The target was the HTH myb-type domain-containing protein of Glomus cerebriforme: MRSKEILFREEDNVLIRKYMKEYGHRKNRFALISKLLDSKFNNKQISEHWRNSLNPELCHEEFGFYEKTIIDLLVPKYQKSDKIQWKFVIVEMKIYFEKLYSENKIKNYWYSKNRNNNTKDSKSKTKTVKRNAPYSKSRKQNVI

The starting design was a 72-residue minibinder: NVVEELKKFIEKLKKAIRKGIISPEEAAMMLKRFLEKFYDKNDLDEEEIDEAYDILIEFIIELKKEDKKEKQ

Computed backbone of the complex, before any changes:
């Protein structure tokens, strides 16, 4: 079994984009599109692929200095316990920069930065303080 | 407290930007490091941390706008 067996091919992308134009307003759009693709992908796989790759509103530009700085502040702000509420990070990024960034793009920046600190071992999972500054020191999540 | 110290430091950075001693990007970097250093040395409560992040975010967005204006 290989992870590549789940890869979306461009012909799949063409169909998903087509069906999102026709059915994107429906609540069950991803389940419907899954059926239209003969269940080659389940609704979760299609939904994740759309939100992270296919949505034409996505900004694919590299993060600049201000985007990186704001992400470094927003992630700790929205960390609740050990879970980061990425949906709020995405919304605030859209408010500040008027661009939609995918969850995966923000995650890739965040975890790649921390991984390079040689903290991806047990240290990154042992956040002794609920939140911290944006780096490996412990952090506290903002909860209203 | 950290919020008052942060506000004082922000005013210092604004003055330095107006004098041309530092760029808005340099100010943003100094501010980010200020919070990291202060946070490591203190056991801050949740409200202080939340307010500090909000103040920091607001100022960074202001610096972005000022950086754009200086290019006119």
């Amino acid at each position: 079994m290989r992870s590549k067996e789940i890869l979306f091919r461009e012909e799949d992308n063409v169909l998903i984009r087509k069906y999102m134009k026709e059915y994107g307003h429906r609540k069950n759009r991803f389940a419907l599109i899954s059926k239209l693709l003969d269940s080659k992908f389940n609704n979760k796989q299609i939904s994740e692929h759309w939100r992270n790759s296919l949505n034409p509103e996505l900004c694919h530009e590299e993060f600049g200095f201000y985007e990186k700085t704001i992400i470094d502040l927003l992630v700790p702000k929205y960390q609740k316990s050990d879970k980061i509420q990425w949906k709020f990070v995405i919304v605030e990024m859209k408010i500040y920069f008027e661009k939609l960034y995918s969850e995966n793009k923000i995650k890739n920046y965040w975890y790649s930065k921390n991984r390079n600190n040689n903290t991806k071992d047990s240290k990154s999972k042992t956040k002794t303080v609920k939140r911290n500054a944006p780096y490996s020191k412990s952090r506290k999540q903002n909860v209203i | 407290n950290v919020v008052e110290e942060l506000k004082k430091f922000i005013e210092k950075l604004k003055k330095a930007i107006r004098k041309g001693i530092i760029s808005p990007e340099e100010a943003a970097m100094m501010l980010k490091r200020f919070l990291e250093k202060f946070y490591d040395k203190n056991d801050l409560d949740e409200e202080e941390i939340d307010e500090a992040y909000d103040i920091l975010i607001e100022f960074i967005i202001e610096l972005k706008k000022e950086d754009k204006k200086e290019k006119q």

The site was a largely hydrophobic, helical surface of the target, formed by F65, Y66, T69, I70, L73, L74, P76, Y96 and F97, with charges at D72 and K77. Binder helix 3 covered most of it with Y53, L56, I57, I60, I61, K64 and D67, while helix 2 gathered E25, A28 and M29 around target F65. Salt bridges joined binder K32 to target D72 and binder D54 to target K77.

Every structure here was computed, and every effect reflects a prediction model's assessment of the interface rather than a measurement. Each mutation was made in the best design so far, called the parent sequence, and compared with it.

## Trial 1: E25D

E25D was predicted to bind worse than the starting design and was dropped. The glutamate, in helix 2, had rested against target F65 and Y66. Aspartate keeps the charge but is one methylene shorter, so it may have fallen short of those rings, although the mutant could not be placed reliably enough to tell.

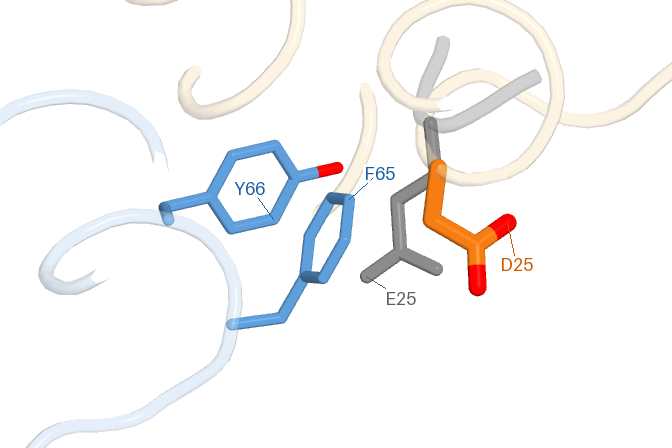
E25D beside target F65 and Y66, with the old side chain in gray, the new one in orange and target residues in blue. Throughout, dashed lines are the polar contacts of just the one model drawn; a bond that most other predictions lack is treated as absent in the text.

## Trial 2: I60L

Predicted binding was weaker with I60L, so isoleucine stayed. From helix 3 it had contacted target T69 and I70. Leucine is the same size but branches farther from the backbone, which suggests that shape mattered here. The modelled complex was too uncertain to show leucine's contacts.

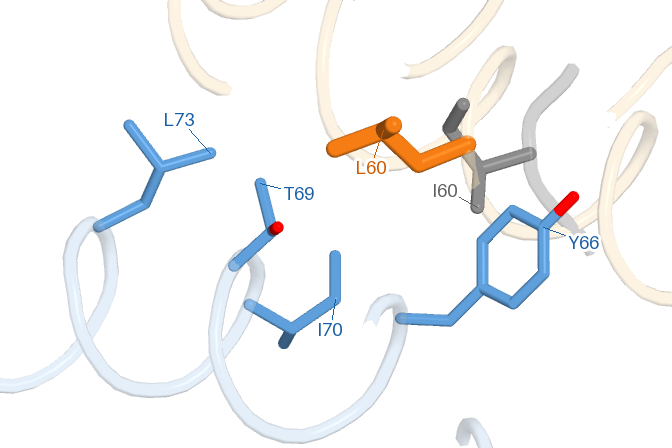
I60L with target Y66, T69, I70 and L73.

## Trial 3: K64R

The K64R mutant was expected to be a stronger binder and became the parent sequence. Like lysine, arginine lay against target Y66 and F97, though the binder shifted on the site. Its flat guanidinium group may suit aromatic neighbours better than lysine's amine does.

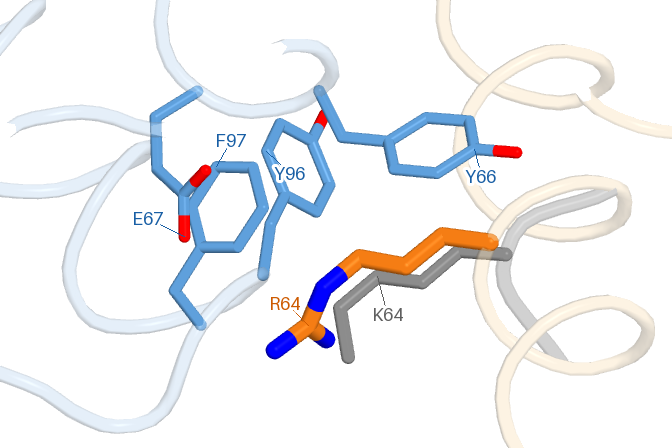
K64R among target Y66, E67, Y96 and F97.

## Trial 4: E25Q

E25Q left predicted binding about the same and was not kept. In the parent sequence, the glutamate now leaned only on target F65. Glutamine, with the binder repositioned, also reached target Y66 and made a backbone hydrogen bond to it. The added contacts brought no evident benefit, and the negative charge appeared dispensable.

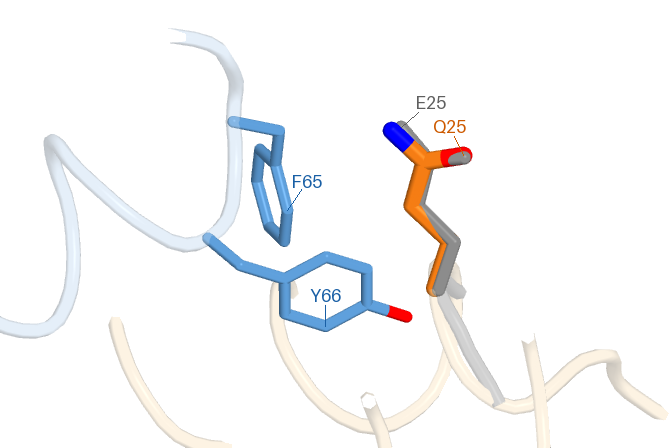
E25Q near target F65 and Y66, with the old binder superimposed on the new pose.

## Trial 5: L56A

The predicted effect of L56A was positive, and it joined K64R in the parent sequence. Leucine had touched target L73, whereas alanine had no consistent partner. Elsewhere, binder K32 gained contact with target L73, and binder I60 with target Y66. Removing bulk from helix 3 probably let the surrounding side chains settle closer to the target.

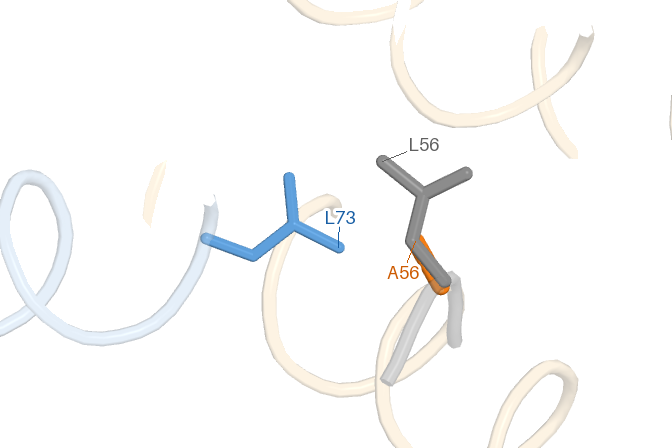
L56A opposite target L73.

## Trial 6: K32V

K32V made little difference to predicted binding, and lysine was retained. From helix 2 it had contacted target T69, D72 and L73, forming a salt bridge with the aspartate. Valine kept only target L73 as the binder moved. The salt bridge seemed to be worth little, as is common for ion pairs that compete with water.

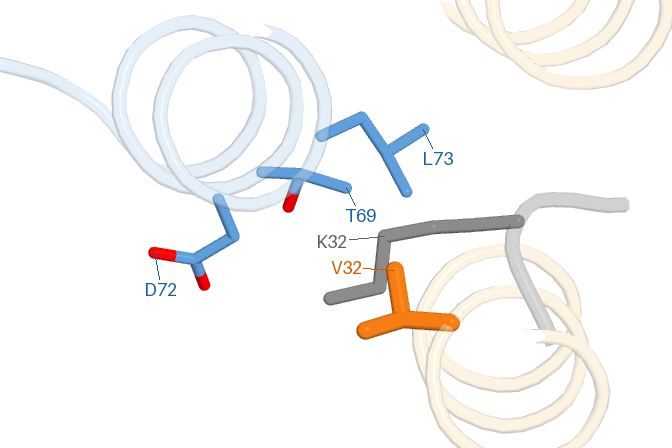
K32V with target T69, D72 and L73.

## Trial 7: M29G

M29G was predicted to bind about as well as the parent sequence and was not adopted. Methionine had lain against target F65, which glycine only grazed, and binder A28 lost that ring too. A new backbone hydrogen bond between binder E25 and target Y66 may have compensated, or the methionine may simply have contributed little.

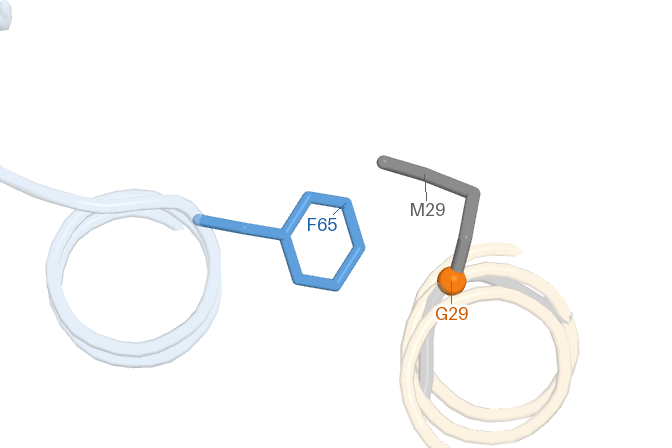
M29G beside target F65, with the old binder overlaid on the new pose.

## Trial 8: I57K

Predicted binding was far weaker with I57K, which was discarded. The isoleucine, in helix 3, had sat among target I70, L73, L74 and Y96. Lysine lost target L73 and brought its charge close to target K77. New salt bridges, from this lysine to target E92 and from binder R64 to target E67, did not rescue it. The likely cost was putting a polar group into a hydrophobic cluster.

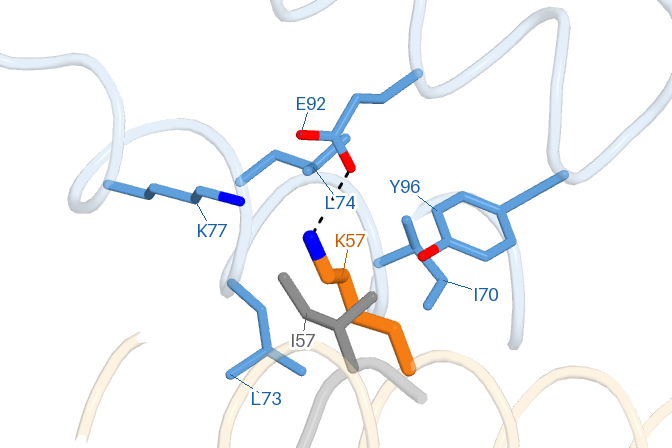
I57K among target I70, L73, L74, K77, E92 and Y96.

## Trial 9: M29V

The predicted effect of M29V was neutral, leaving the parent sequence unchanged. Valine took over methionine's contact with target F65 while the binder adjusted its position. Together with the glycine result, this suggested that side-chain size mattered little here.

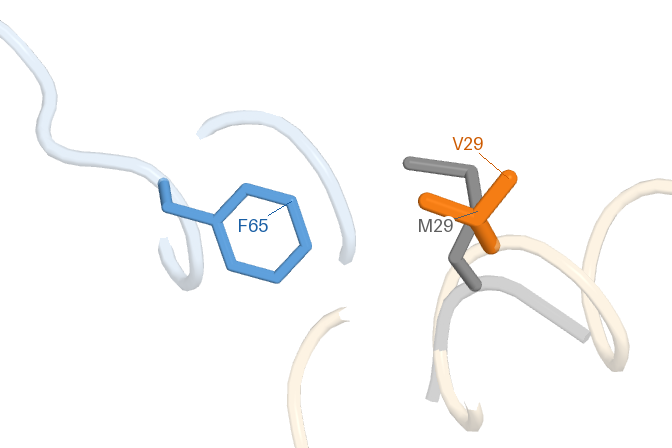
M29V next to target F65.

## Trial 10: R64V

The R64V mutant was expected to be a much weaker binder, so arginine stayed. Valine still touched target Y66 and F97, but the binder moved, and its M29, K32 and Y53 lost contact with target F65, L73 and K77, respectively. A short, branched, nonpolar side chain may have met the rings only by disturbing the fit elsewhere, and valine is also a poor helix former.

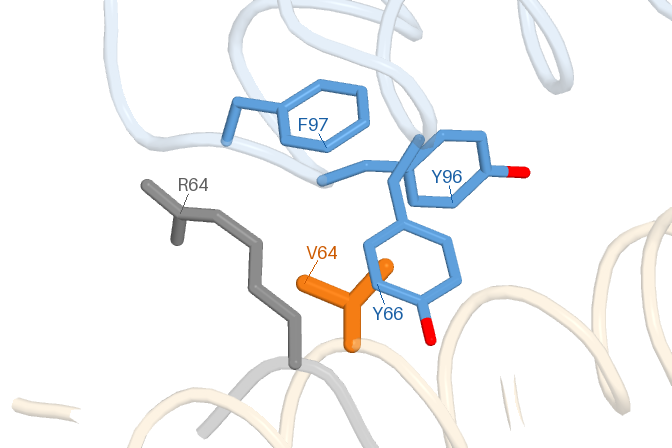
R64V with target Y66, Y96 and F97.

## Trial 11: I61V

With I61V, predicted binding was essentially unchanged, and the mutation was set aside. Isoleucine had spanned target I70 and Y96, while valine reached only the tyrosine, and binder I60 lost target Y66. This part of helix 3 apparently could spare a methyl group.

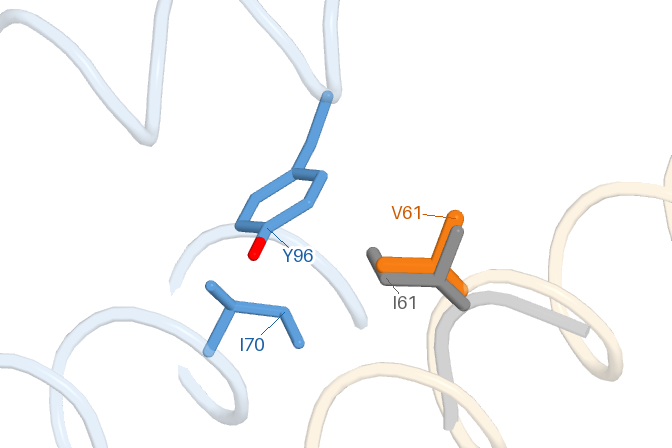
I61V near target I70 and Y96.

## Trial 12: I60F

I60F was predicted to bind far worse and was rejected. Isoleucine had fitted against target Y66, T69 and I70, and phenylalanine exchanged the first of these for target L73. The binder shifted, separating its E25, K32 and Y53 from target Y66, L73 and K77, respectively. Since leucine had also fared poorly, the position seemed to need isoleucine's shape as well as a hydrophobic surface.

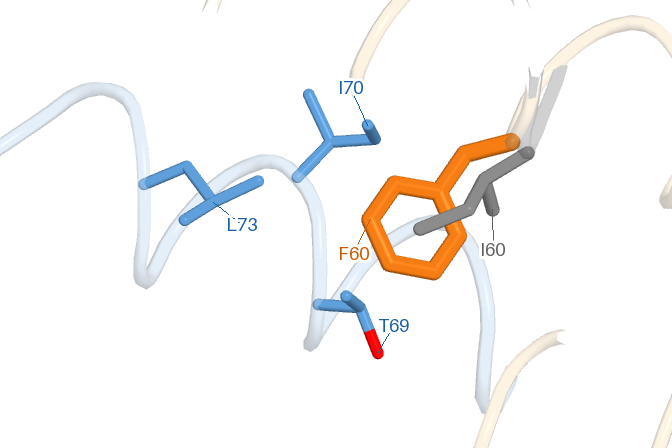
I60F with target T69, I70 and L73, the old binder being superimposed on the new pose.

## Trial 13: R64N

R64N had no appreciable predicted effect and was not carried forward. Asparagine kept target Y66 but lost F97. In the altered pose, target Y66 also gained a backbone hydrogen bond with binder E25 and a contact with binder L63, which may have offset the loss. Asparagine is short too, so length alone could not explain valine's result; polarity or the lack of a β-branch may have mattered.

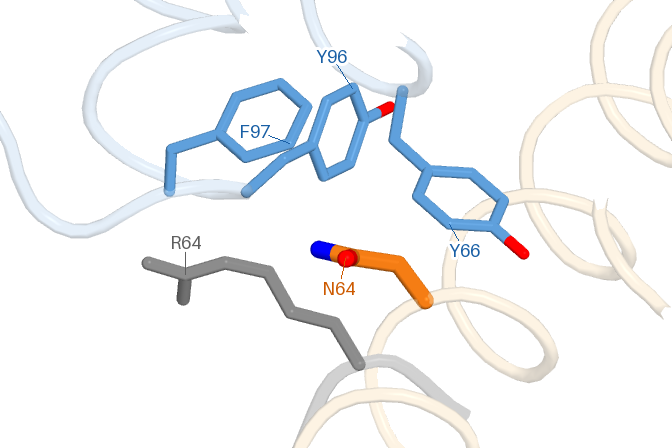
R64N beside target Y66, Y96 and F97.

## Trial 14: L63F

The L63F mutant was expected to bind much like the parent sequence, which stayed as it was. Leucine and phenylalanine both merely brushed target Y66, although the binder moved and its E25 gained a backbone hydrogen bond to that tyrosine. This helix 3 position was probably too peripheral for a larger ring to help.

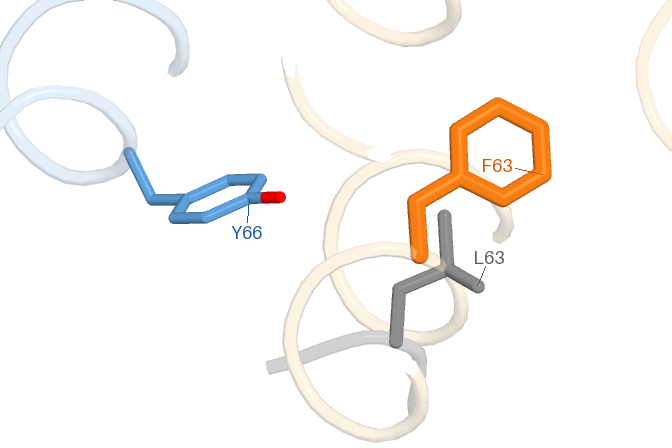
L63F near target Y66.

## Trial 15: D67I

Predicted binding held roughly level with D67I, and aspartate was retained. Isoleucine still lay against target Y66 but could not make aspartate's hydrogen bond to it. Binder E25 supplied one instead, perhaps compensating. Binder K32 lost target T69 and L73, and binder Y53 lost target K77, without an evident net penalty.

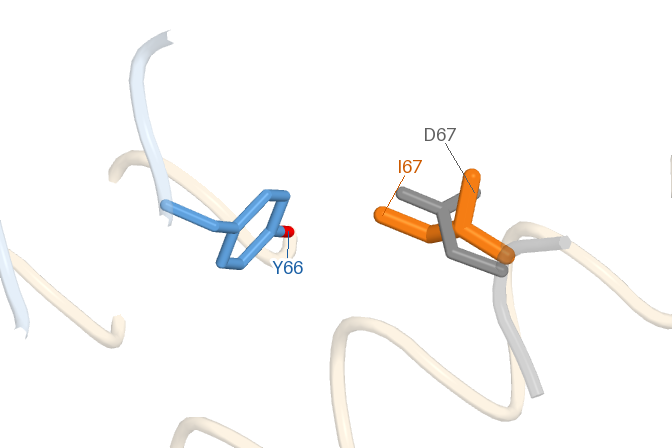
D67I against target Y66.

## Trial 16: A56Y

The predicted effect of A56Y was strongly negative, so alanine remained. Alanine had made no lasting contact with the target, and with tyrosine no dependable arrangement of the complex emerged. Crowding is a plausible explanation, given that trimming leucine to alanine had helped at the same position.

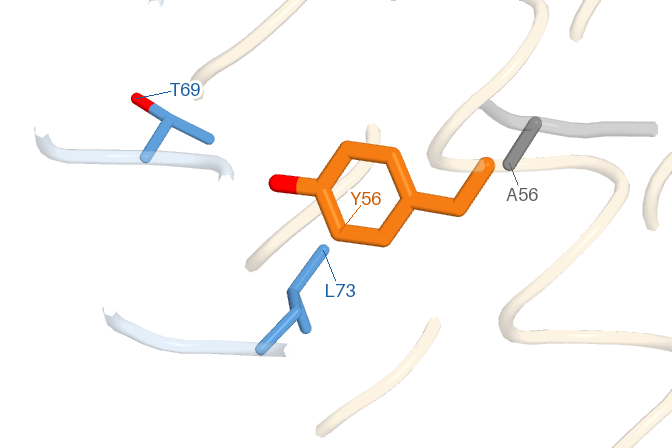
A56Y with target T69 and L73.

## Trial 17: I57H

I57H was predicted to bind much worse and was dropped. Histidine kept isoleucine's target partners, I70, L73, L74 and Y96, and added a hydrogen bond to the tyrosine. As the binder shifted, its E25 and A28 gained contacts with target Y66 and its R64 paired with target E67, while its Y53 lost target L73. These contacts alone did not explain so large a drop. As with lysine, stripping water from a polar side chain was the probable cost.

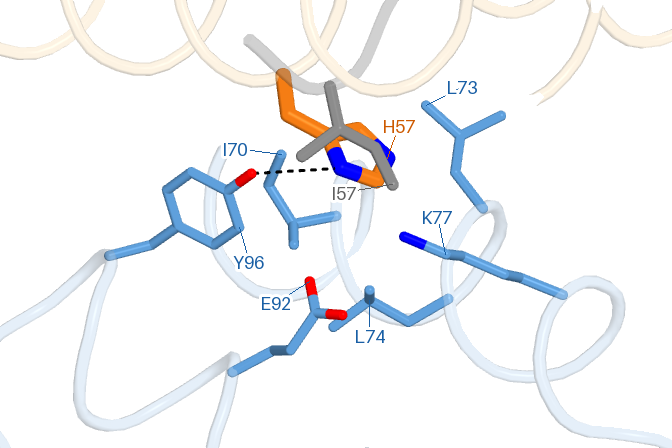
I57H among target I70, L73, L74, K77, E92 and Y96.

## Trial 18: D67E

D67E was about neutral for predicted binding and was not taken up. Glutamate preserved both the contact and the hydrogen bond with target Y66, though the binder moved and its Y53 parted from target K77. This end of helix 3 appeared to have room for the longer acid without profiting from it.

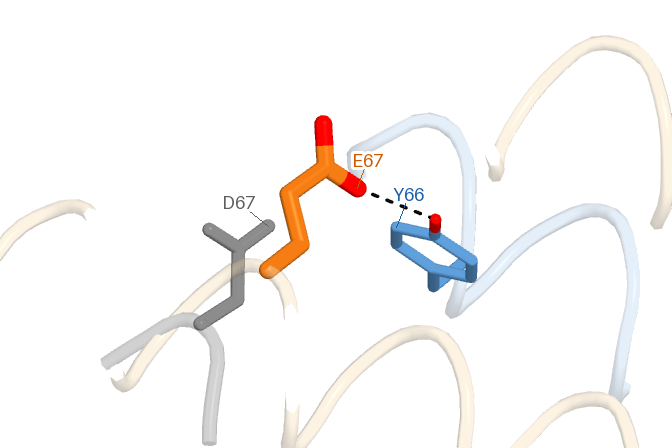
D67E beside target Y66.

## Trial 19: D50F

Predicted binding was stronger with D50F, which entered the parent sequence. The aspartate, in helix 3, had only skimmed target K77, whereas phenylalanine lay against both K77 and Y78 of the target. The binder shifted so that its D54 leaned on target K77 in place of its Y53, while also approaching the like charge of target E92. New nonpolar contact with the lysine's hydrocarbon stem and the tyrosine probably outweighed that repulsion.

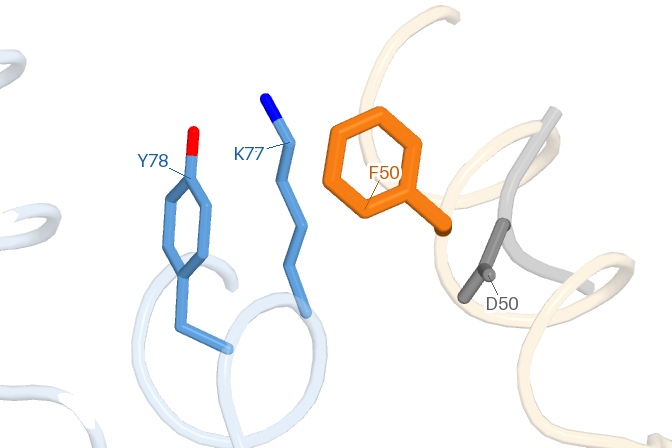
D50F with target K77 and Y78.

## The resulting design

The best design overall was D50F+L56A+K64R, which had a confidently modelled interface and was predicted to bind far better than the start. In this complex, binder Y39 also contacted target P76 and the target loop residue Y135.

Its sequence was: NVVEELKKFIEKLKKAIRKGIISPEEAAMMLKRFLEKFYDKNDLDEEEIFEAYDIAIEFIIELRKEDKKEKQ

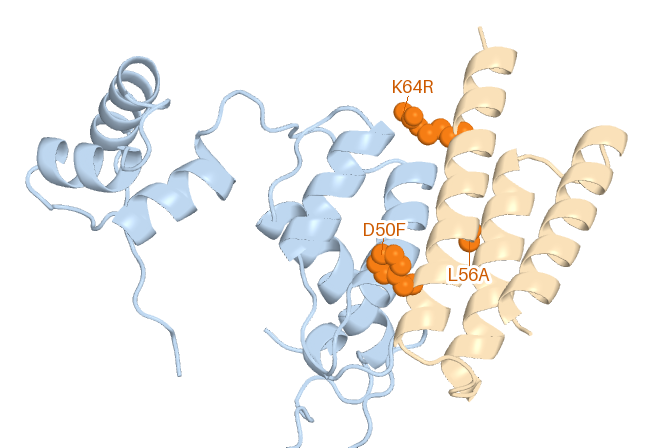
The whole final complex, with the target in pale blue, the binder in pale orange and the side chains of D50F+L56A+K64R as orange spheres.

## What this target wants

The predictions favored a hydrophobic core on binder helix 3, with I57 among target I70, L73, L74 and Y96, and I60 against target Y66, T69 and I70. Around that core they favored a small residue at binder position 56, phenylalanine at 50 to reach target K77 and Y78, and arginine at 64 beside target Y66 and F97, though asparagine did about as well there.

Binder positions 29, 32, 61, 63 and 67 tolerated the mutations tried, and position 25 accepted glutamine but not the shorter aspartate. The changes to avoid in the binder were polar or charged residues at 57, leucine or phenylalanine at 60, bulk at 56 and valine at 64. Added hydrogen bonds and salt bridges did not by themselves improve predicted binding, which appeared to depend more on a close, uncrowded fit to the target's nonpolar surface.